Q: The starting design is a nanobody against a YlxR family protein from Chloroflexota.

Target: MSGKRRKHVPLRSCIVCQEKQPKRELIRVVCTPEGAIEIDPKGKRPGRGAYVCRDPRCWEAGLEPRKLARALKCPVTPGQVASIQAQIAALLAGDAPAQGSPVVAGATDLGE

Nanobody: EVQLVESGGGLVQAGGSLRLSCVASGIGFNSPYMAWYRQPPGNERDWVATIGRLGIKYADSVKGRFTVSRDNAKNTLYLQMNSLEPEDTATYYCWDAIRNIWGQGTLVTVSS

Co-folded model of the target and the binder:
Amino acid sequence: MSGKRRKHVPLRSCIVCQEKQPKRELIRVVCTPEGAIEIDPKGKRPGRGAYVCRDPRCWEAGLEPRKLARALKCPVTPGQVASIQAQIAALLAGDAPAQGSPVVAGATDLGE
Amino acid sequence: EVQLVESGGGLVQAGGSLRLSCVASGIGFNSPYMAWYRQPPGNERDWVATIGRLGIKYADSVKGRFTVSRDNAKNTLYLQMNSLEPEDTATYYCWDAIRNIWGQGTLVTVSS
């Protein structure tokens, strides 16, 4: 197998474990221009992004507000991290309704 | 359809304890990711605790005083609240992150 394929595959580091993986193997989290913190499974959302492993030890156990805030250059609360973790859980279960979770679980919507 | 029903709220003196229940009705309740939220009067809904595959996380304001547990055989999620303070006064909601469904809430009032 040629090593050229690895050089063309975009790699990103998980903000929890620091290991590099192909971008599509990670879950992108973004801070939108409006300041909302959301997951971006397709990688198309505008904003600064951070990447987290699909391994529960990273996204469920290791994700913390300070680390995410530093990566995103956005304020992040513990409640927003909880919202992101719930969205990741739904994504990985393969049973995420089309727009239900992102609409309900926006940065401040979980507090309502 | 799965529905969530919280119960166990009421009036309690500061320093007291309450145990909330969230019972799921419907087919095959086995959400691997659920949470408790609360909405204080006149305020937004705040995250309280999350239970996932790898463990339970708590908001700093309740850590050490509140305990989440679940009984999958009874389709029930619990929130044990000890050492209650007036600031814990709120309507408490349970949430199934996988299905993105909320209960109707149960009111907890903590008097000084």

How does it sit on the target?

A: Every structure and outcome here comes from computed predictions of the interface, not from measurement. Numbering is sequential along each chain, with no antibody scheme.

The binder lies against a largely helical surface. In CDR1, its Tyr33 rests on target Trp59, Glu60, Gln85, Ala86 and Ala89, and hydrogen-bonds to Gln85. In CDR2, its Arg53, Leu54 and Lys57 all hydrogen-bond to target Glu60. In CDR3, its Trp95 and Ala97 meet target Ala86, while Ile98 covers target Ala89 and Ala93. From the framework, Trp47 lies on target Pro78, Gly79 and Ala82, and Trp102 on target Val104.

This design is the first template, and any mutant that improves on the template replaces it.

Q: Binder Arg53 hydrogen-bonds to target Glu60 through its backbone. What does R53N do?

A: It is predicted to be harmful, so arginine stays. No reliable pose emerges. Asparagine could make the same backbone bond, which suggests that the side chain matters too.

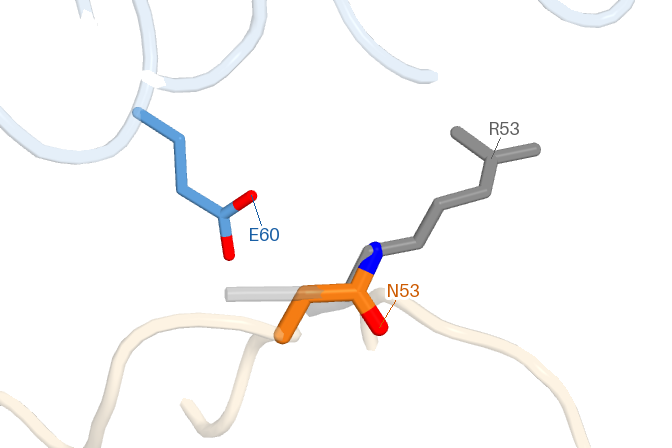
R53N beside target Glu60, with the old side chain gray, the new one orange and the target blue. Here and below, any dashes link polar atoms that lie close in one sampled model; the description keeps to bonds found in a majority of the models.

Q: Binder Asn100, in CDR3, has no consistent contact with the target. What about N100K?

A: Predicted binding is stronger, and this mutant becomes the template. Lys100 only grazes target Ala90, the binder shifts, and its Tyr33 loses the hydrogen bond to target Gln85. These contacts do not explain the gain.

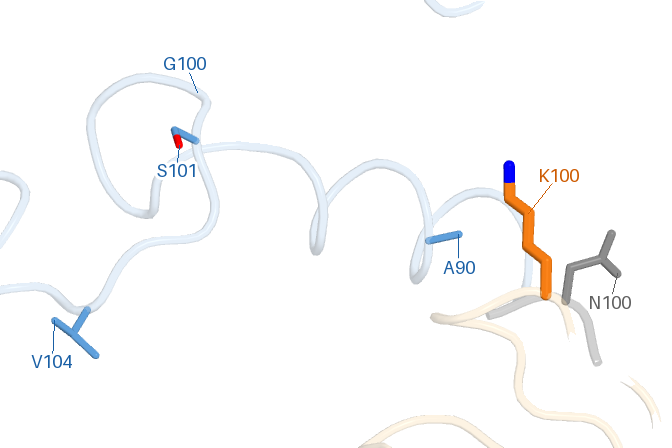
N100K with target Ala90, Gly100, Ser101 and Val104.

Q: Binder Lys57 donates a hydrogen bond to the backbone of target Glu60. How does K57R fare?

A: The mutation is predicted to be harmless but brings no gain, so the template keeps lysine. In a shifted pose, the arginine bonds to target Gln85 and the backbones of Glu60 and Ala61. Either long, positive donor seems to serve, and extra bonds need not mean a better interface.

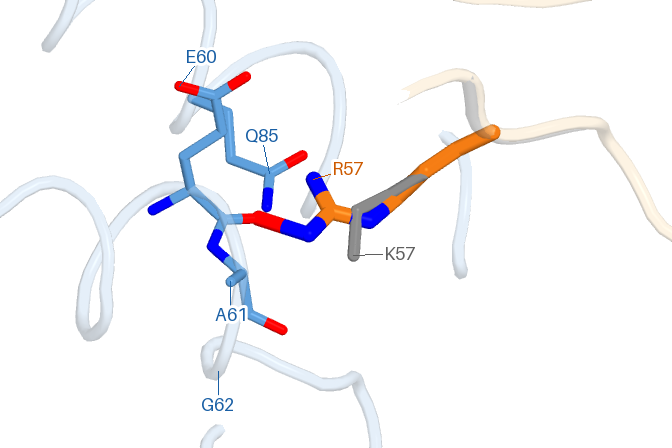
K57R with target Glu60, Ala61 and Gln85, the old binder overlaid on the new pose.

Q: Binder Tyr33 spans the target's Trp59 and Ala86 helices, and binder Ile98 covers target Ala89 and Ala93. What happens with Y33W+I98M?

A: Predicted binding is much weaker, and neither mutation is kept. The mutant has no dependable placement. Tryptophan may crowd the site, or flexible methionine may fit the alanines poorly, but their effects cannot be separated.

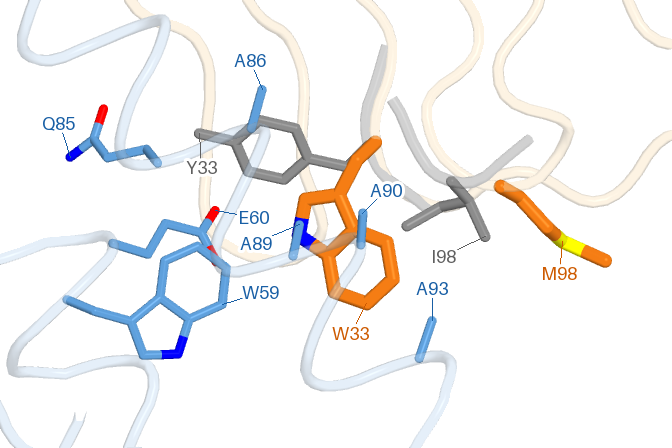
Y33W+I98M laid onto the template's pose, near target Trp59, Glu60, Ala89 and Ala93.

Q: Y33F+G52W changes that same tyrosine along with binder Gly52, which brushes target Glu60 from CDR2. What is the result?

A: The pair is predicted to be very harmful and is dropped. Its pose is uncertain. Phenylalanine removes only a hydroxyl, whereas tryptophan adds great bulk, so crowding at position 52 is plausible, though this mutant does not isolate it.

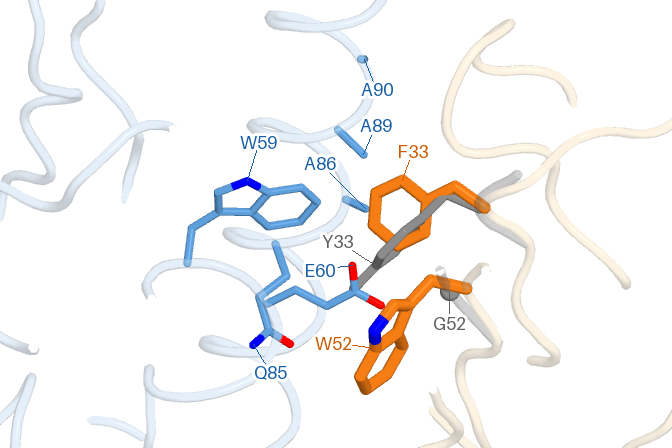
Y33F+G52W laid onto the template's pose, near target Trp59, Glu60, Gln85 and Ala89.

Q: Binder Gly55, also in CDR2, makes only glancing contact with target Glu60. What does G55L give?

A: Weaker predicted binding, which leaves the template unchanged. Leu55 lies against target Ala61 and makes a backbone hydrogen bond to Glu60, but the binder moves and its Lys57 loses the bond to that glutamate's backbone. The new contacts may cost a more useful one.

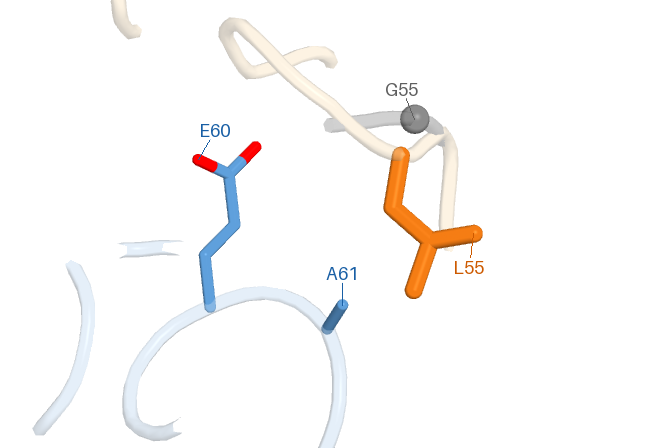
G55L with target Glu60 and Ala61, the old binder overlaid on the new pose.

Q: And I98V, where the binder's isoleucine covers target Ala89 and Ala93?

A: This is predicted to be harmful, so isoleucine remains. Valine reaches only target Ala93, although the shifted pose restores the bond from binder Tyr33 to target Gln85. One carbon shorter, it probably cannot bridge alanines a helical turn apart.

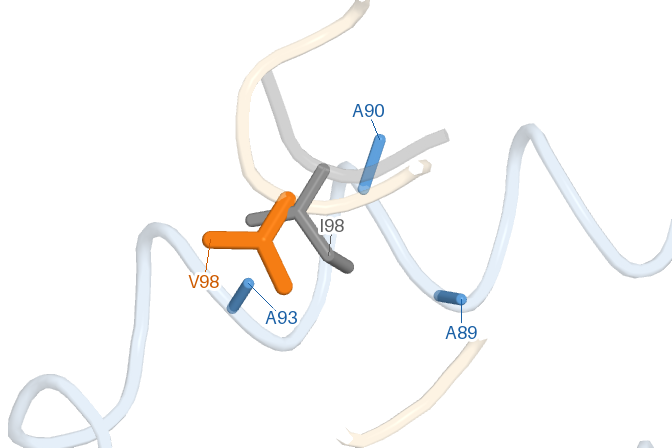
I98V with target Ala89, Ala90 and Ala93.

Q: Binder Leu54 rests against target Pro56 and Glu60, with a backbone bond to the latter. How does L54A compare?

A: Predicted binding is far weaker, and leucine is retained. No convincing pose is found. Alanine's methyl group likely leaves the proline ring uncovered, removing nonpolar contact that helps seat the loop.

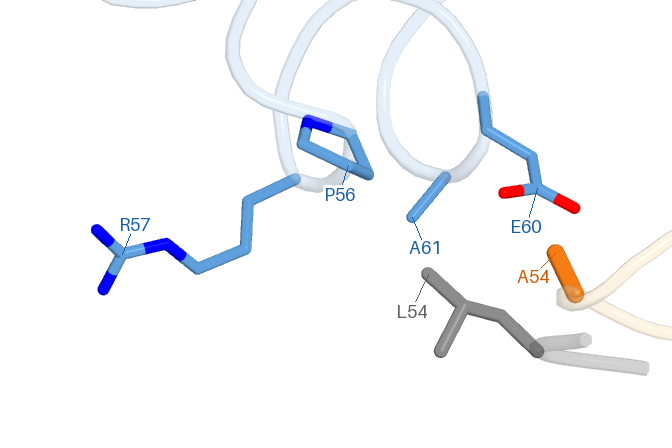
L54A with target Pro56, Arg57, Glu60 and Ala61.

Q: Binder Tyr33 still touches target Trp59, Glu60, Gln85, Ala86 and Ala89. What does Y33V do alone?

A: It is predicted to be very harmful and is discarded. The binder cannot be placed reliably. Valine is short and branches next to the backbone, so its shape may suit this spot poorly even though it is nonpolar.

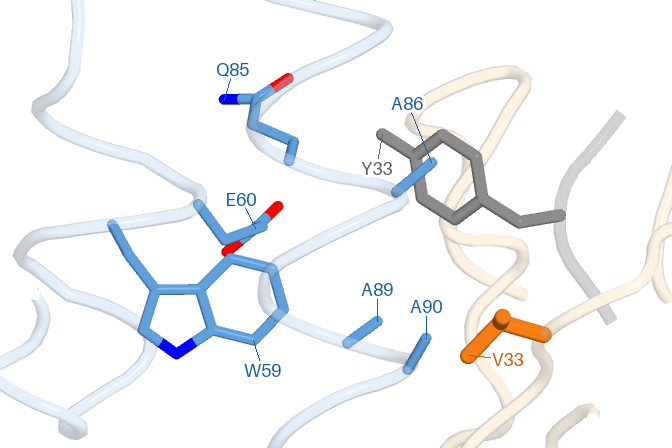
Y33V with target Trp59, Glu60, Gln85, Ala86 and Ala89.

Q: And Y33E, replacing the same tyrosine among the same neighbours?

A: Predicted binding is again much weaker, so the template stands. The pose is unresolved, but a negative charge would probably be unwelcome against the target's alanines and close to its Glu60.

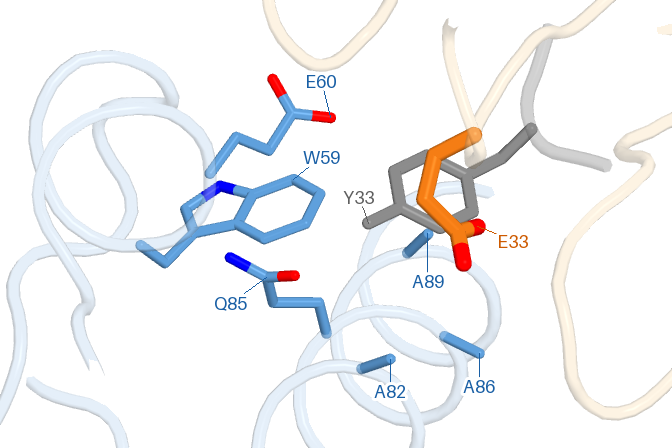
Y33E with target Trp59, Glu60, Gln85, Ala86 and Ala89.

Q: Y33F+L54I alters both that tyrosine and the binder leucine on target Pro56 and Glu60. How does it do?

A: Together the mutations are predicted to be harmful, and neither carries forward. Phe33 keeps the tyrosine's contacts, while Ile54 adds target Arg57 and Ala61. Binder Gly55 gains a backbone bond to target Glu60, and binder Lys57 bonds to the backbone of target Leu63. The richer contacts leave the decline unexplained.

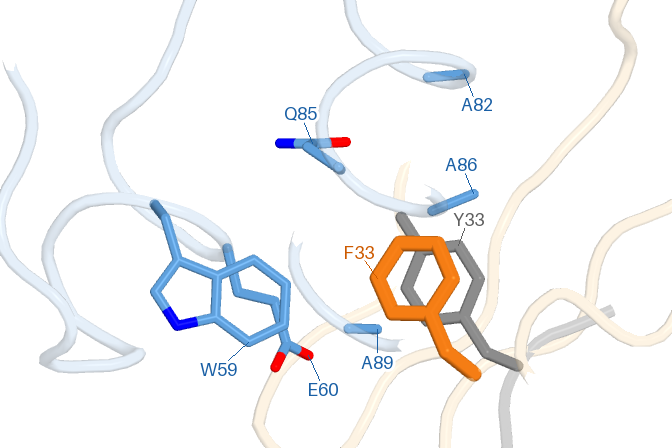
Y33F with target Trp59, Glu60, Gln85, Ala86 and Ala89.

Q: Back at binder Arg53, with its backbone bond to target Glu60, what comes of R53I?

A: It is predicted to be helpful and joins N100K in the template. Ile53 keeps the bond and settles against target Trp59. As the pose adjusts, binder Ile51 meets target Gly106, and the backbone of binder Gly55 bonds to target Glu60. A nonpolar side chain probably suits the tryptophan ring better than arginine or asparagine does.

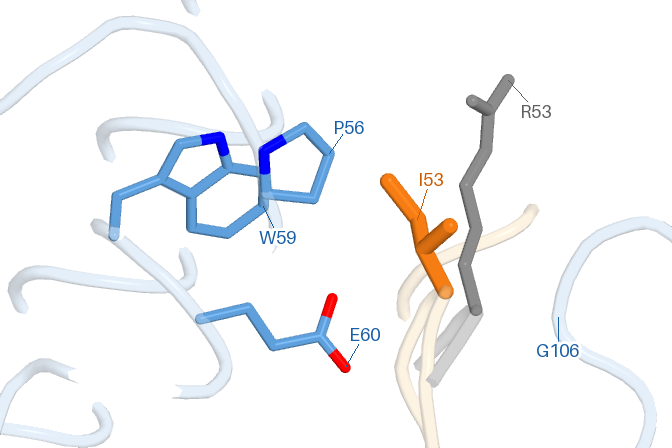
R53I with target Pro56, Trp59, Glu60 and Gly106, the old binder overlaid on the new pose.

Q: Binder Tyr33 now contacts target Trp59, Gln85, Ala86 and Ala89, and binder Ala97 sits on target Ala86. What about Y33D+A97V?

A: This mutant's predicted binding is far weaker, and it is set aside. It yields no trustworthy pose. Aspartate may share glutamate's apparent charge problem, though valine could also crowd the close meeting of two alanines.

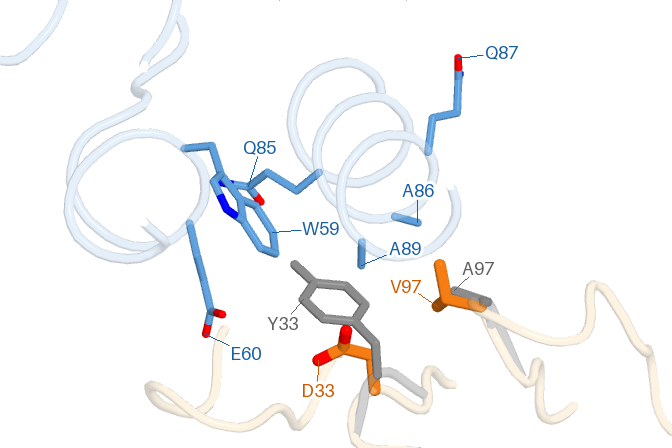
Y33D+A97V laid onto the template's pose, near target Trp59, Glu60, Ala86 and Ala89.

Q: Y33N+G55T replaces that tyrosine and binder Gly55, whose backbone now bonds to target Glu60. What follows?

A: Predicted binding is stronger, and both mutations enter the template. Asn33 touches just target Ala86 and Ala89. Thr55 keeps the backbone bond, adds a side-chain bond to target Glu60 and rests on Ala61. The pose shifts, parting binder Ile51 from target Gly106 and ending binder Leu54's packing against target Glu60.

Threonine offers the glutamate a hydroxyl that leucine at this position lacks, and asparagine avoids both a negative charge and valine's early branching. Either could contribute, but neither is tested alone.

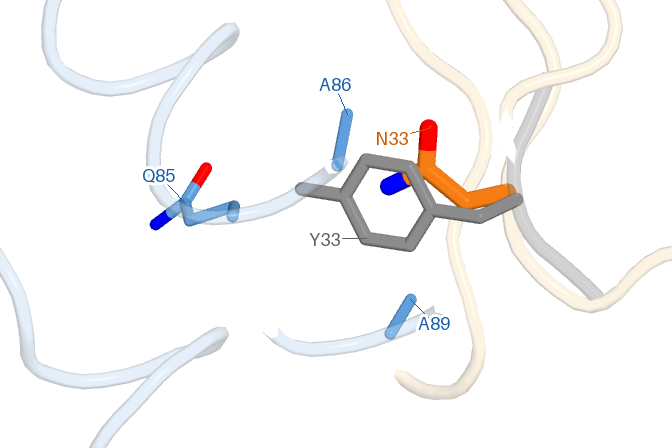
Y33N with target Gln85, Ala86 and Ala89, the old binder overlaid on the new pose.

Q: In this template, binder Lys57 bonds to the backbones of target Glu60 and Leu63. What is the effect of K57L?

A: It is predicted to be very harmful, so lysine stays. No clear pose results. Unlike lysine and arginine, leucine has no side-chain donor for backbone carbonyls, which likely accounts for the loss.

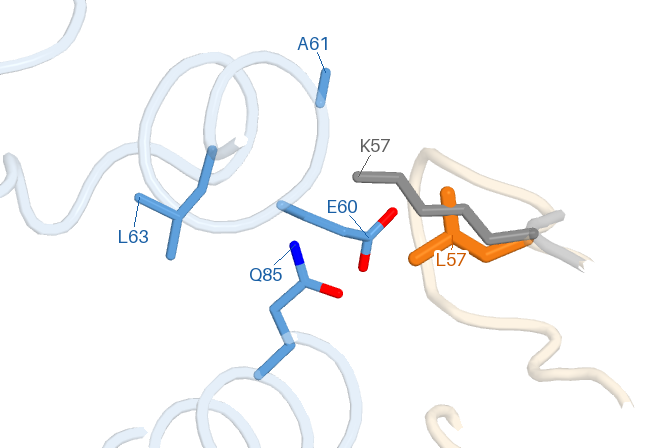
K57L laid onto the template's pose, near target Glu60, Ala61, Leu63 and Gln85.

Q: Binder Ile53 lies on target Pro56 and Trp59, and binder Leu54 on target Pro56 and Arg57. How does I53T+L54F turn out?

A: Predicted binding is weaker, and the template is unchanged. Both backbone bonds to target Glu60 survive a shift in pose, but Thr53 loses the isoleucine's packing, and Phe54 trades target Arg57 for Glu60. Lost nonpolar contact would fit the other results at position 53, although phenylalanine may share the blame.

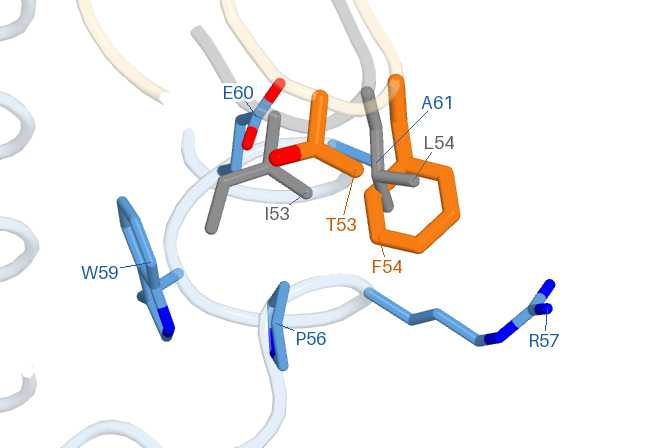
I53T+L54F with target Pro56, Arg57, Trp59 and Glu60.

Q: L54K+W95Q changes that same leucine and binder Trp95, which by now lacks a stable target contact. What is predicted?

A: The combination is predicted to be very harmful and is not kept. Its placement is unreliable. Lysine may be repelled by target Arg57, or Trp95 may support the binder's own loops, and the pair cannot distinguish these ideas.

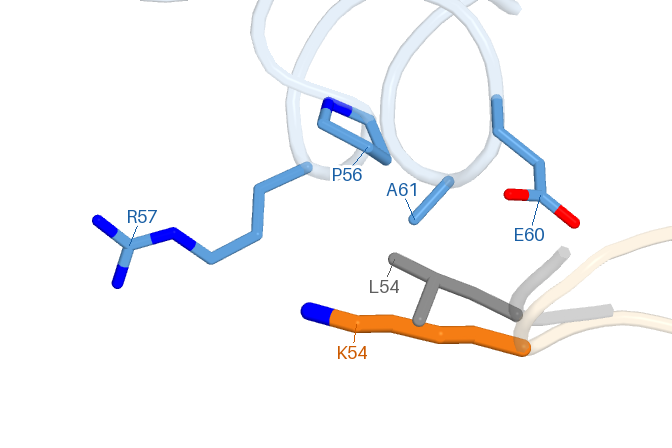
L54K with target Pro56, Arg57, Glu60 and Ala61.

Q: Binder Gly52 only skims target Glu60. What does G52F do?

A: Predicted binding is much weaker, so glycine remains. As in the mutant carrying tryptophan here, no credible pose appears. A large ring probably has no room, or the loop may need glycine's backbone freedom.

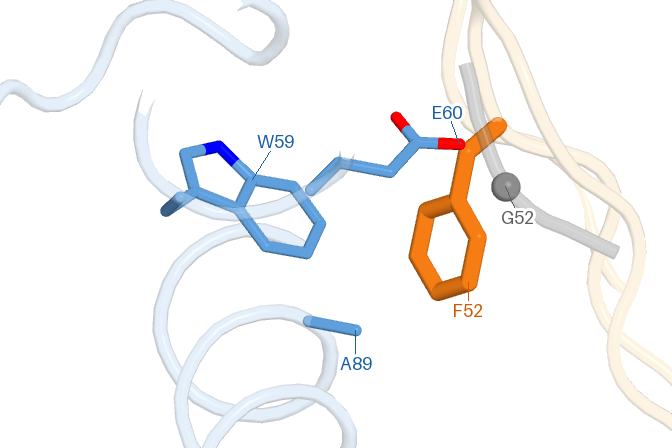
G52F with target Trp59, Glu60 and Ala89.

Q: Which design is best overall?

A: The one carrying Y33N+R53I+G55T+N100K. Its predicted binding is far stronger than the starting design's, and its interface is modelled with confidence.

Final design: EVQLVESGGGLVQAGGSLRLSCVASGIGFNSPNMAWYRQPPGNERDWVATIGILTIKYADSVKGRFTVSRDNAKNTLYLQMNSLEPEDTATYYCWDAIRKIWGQGTLVTVSS

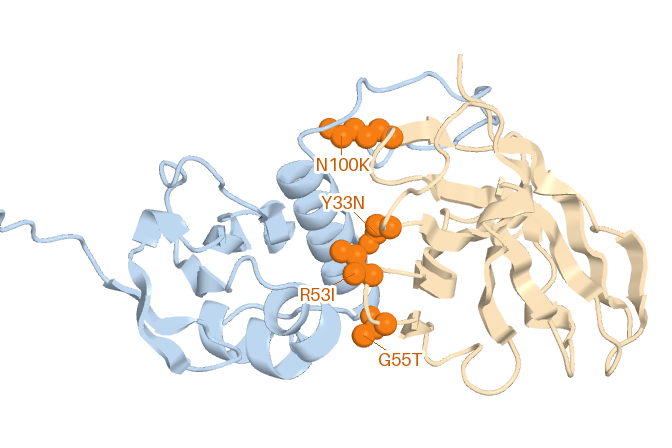
The whole final complex, with the target pale blue, the binder pale orange and the side chains changed from the start as orange spheres.

Q: What does this target want from a binder?

A: The predictions favor a CDR2 that gathers hydrogen bonds around target Glu60 and covers the nonpolar surface beside it. Binder positions 53 to 55 supply backbone bonds, with aliphatic Ile53 and Leu54 covering the patch around target Pro56 and Trp59. Binder position 57 does best with a long donor, lysine or arginine, that reaches the target backbone.

Along the target's alanine-rich helix, the favored design places binder Trp47, which is never varied, near Pro78, a small Ala97 against Ala86, and Ile98 across Ala89, Ala90 and Ala93. The binder's Asn33 and Thr55 are favored as a pair, and its Lys100 for reasons the contacts do not reveal.

In the binder, the predictions argue against bulky rings at 52, small polar residues at 53, leucine at 55 or 57, valine or a negative charge at 33, and shorter side chains at 54 or 98.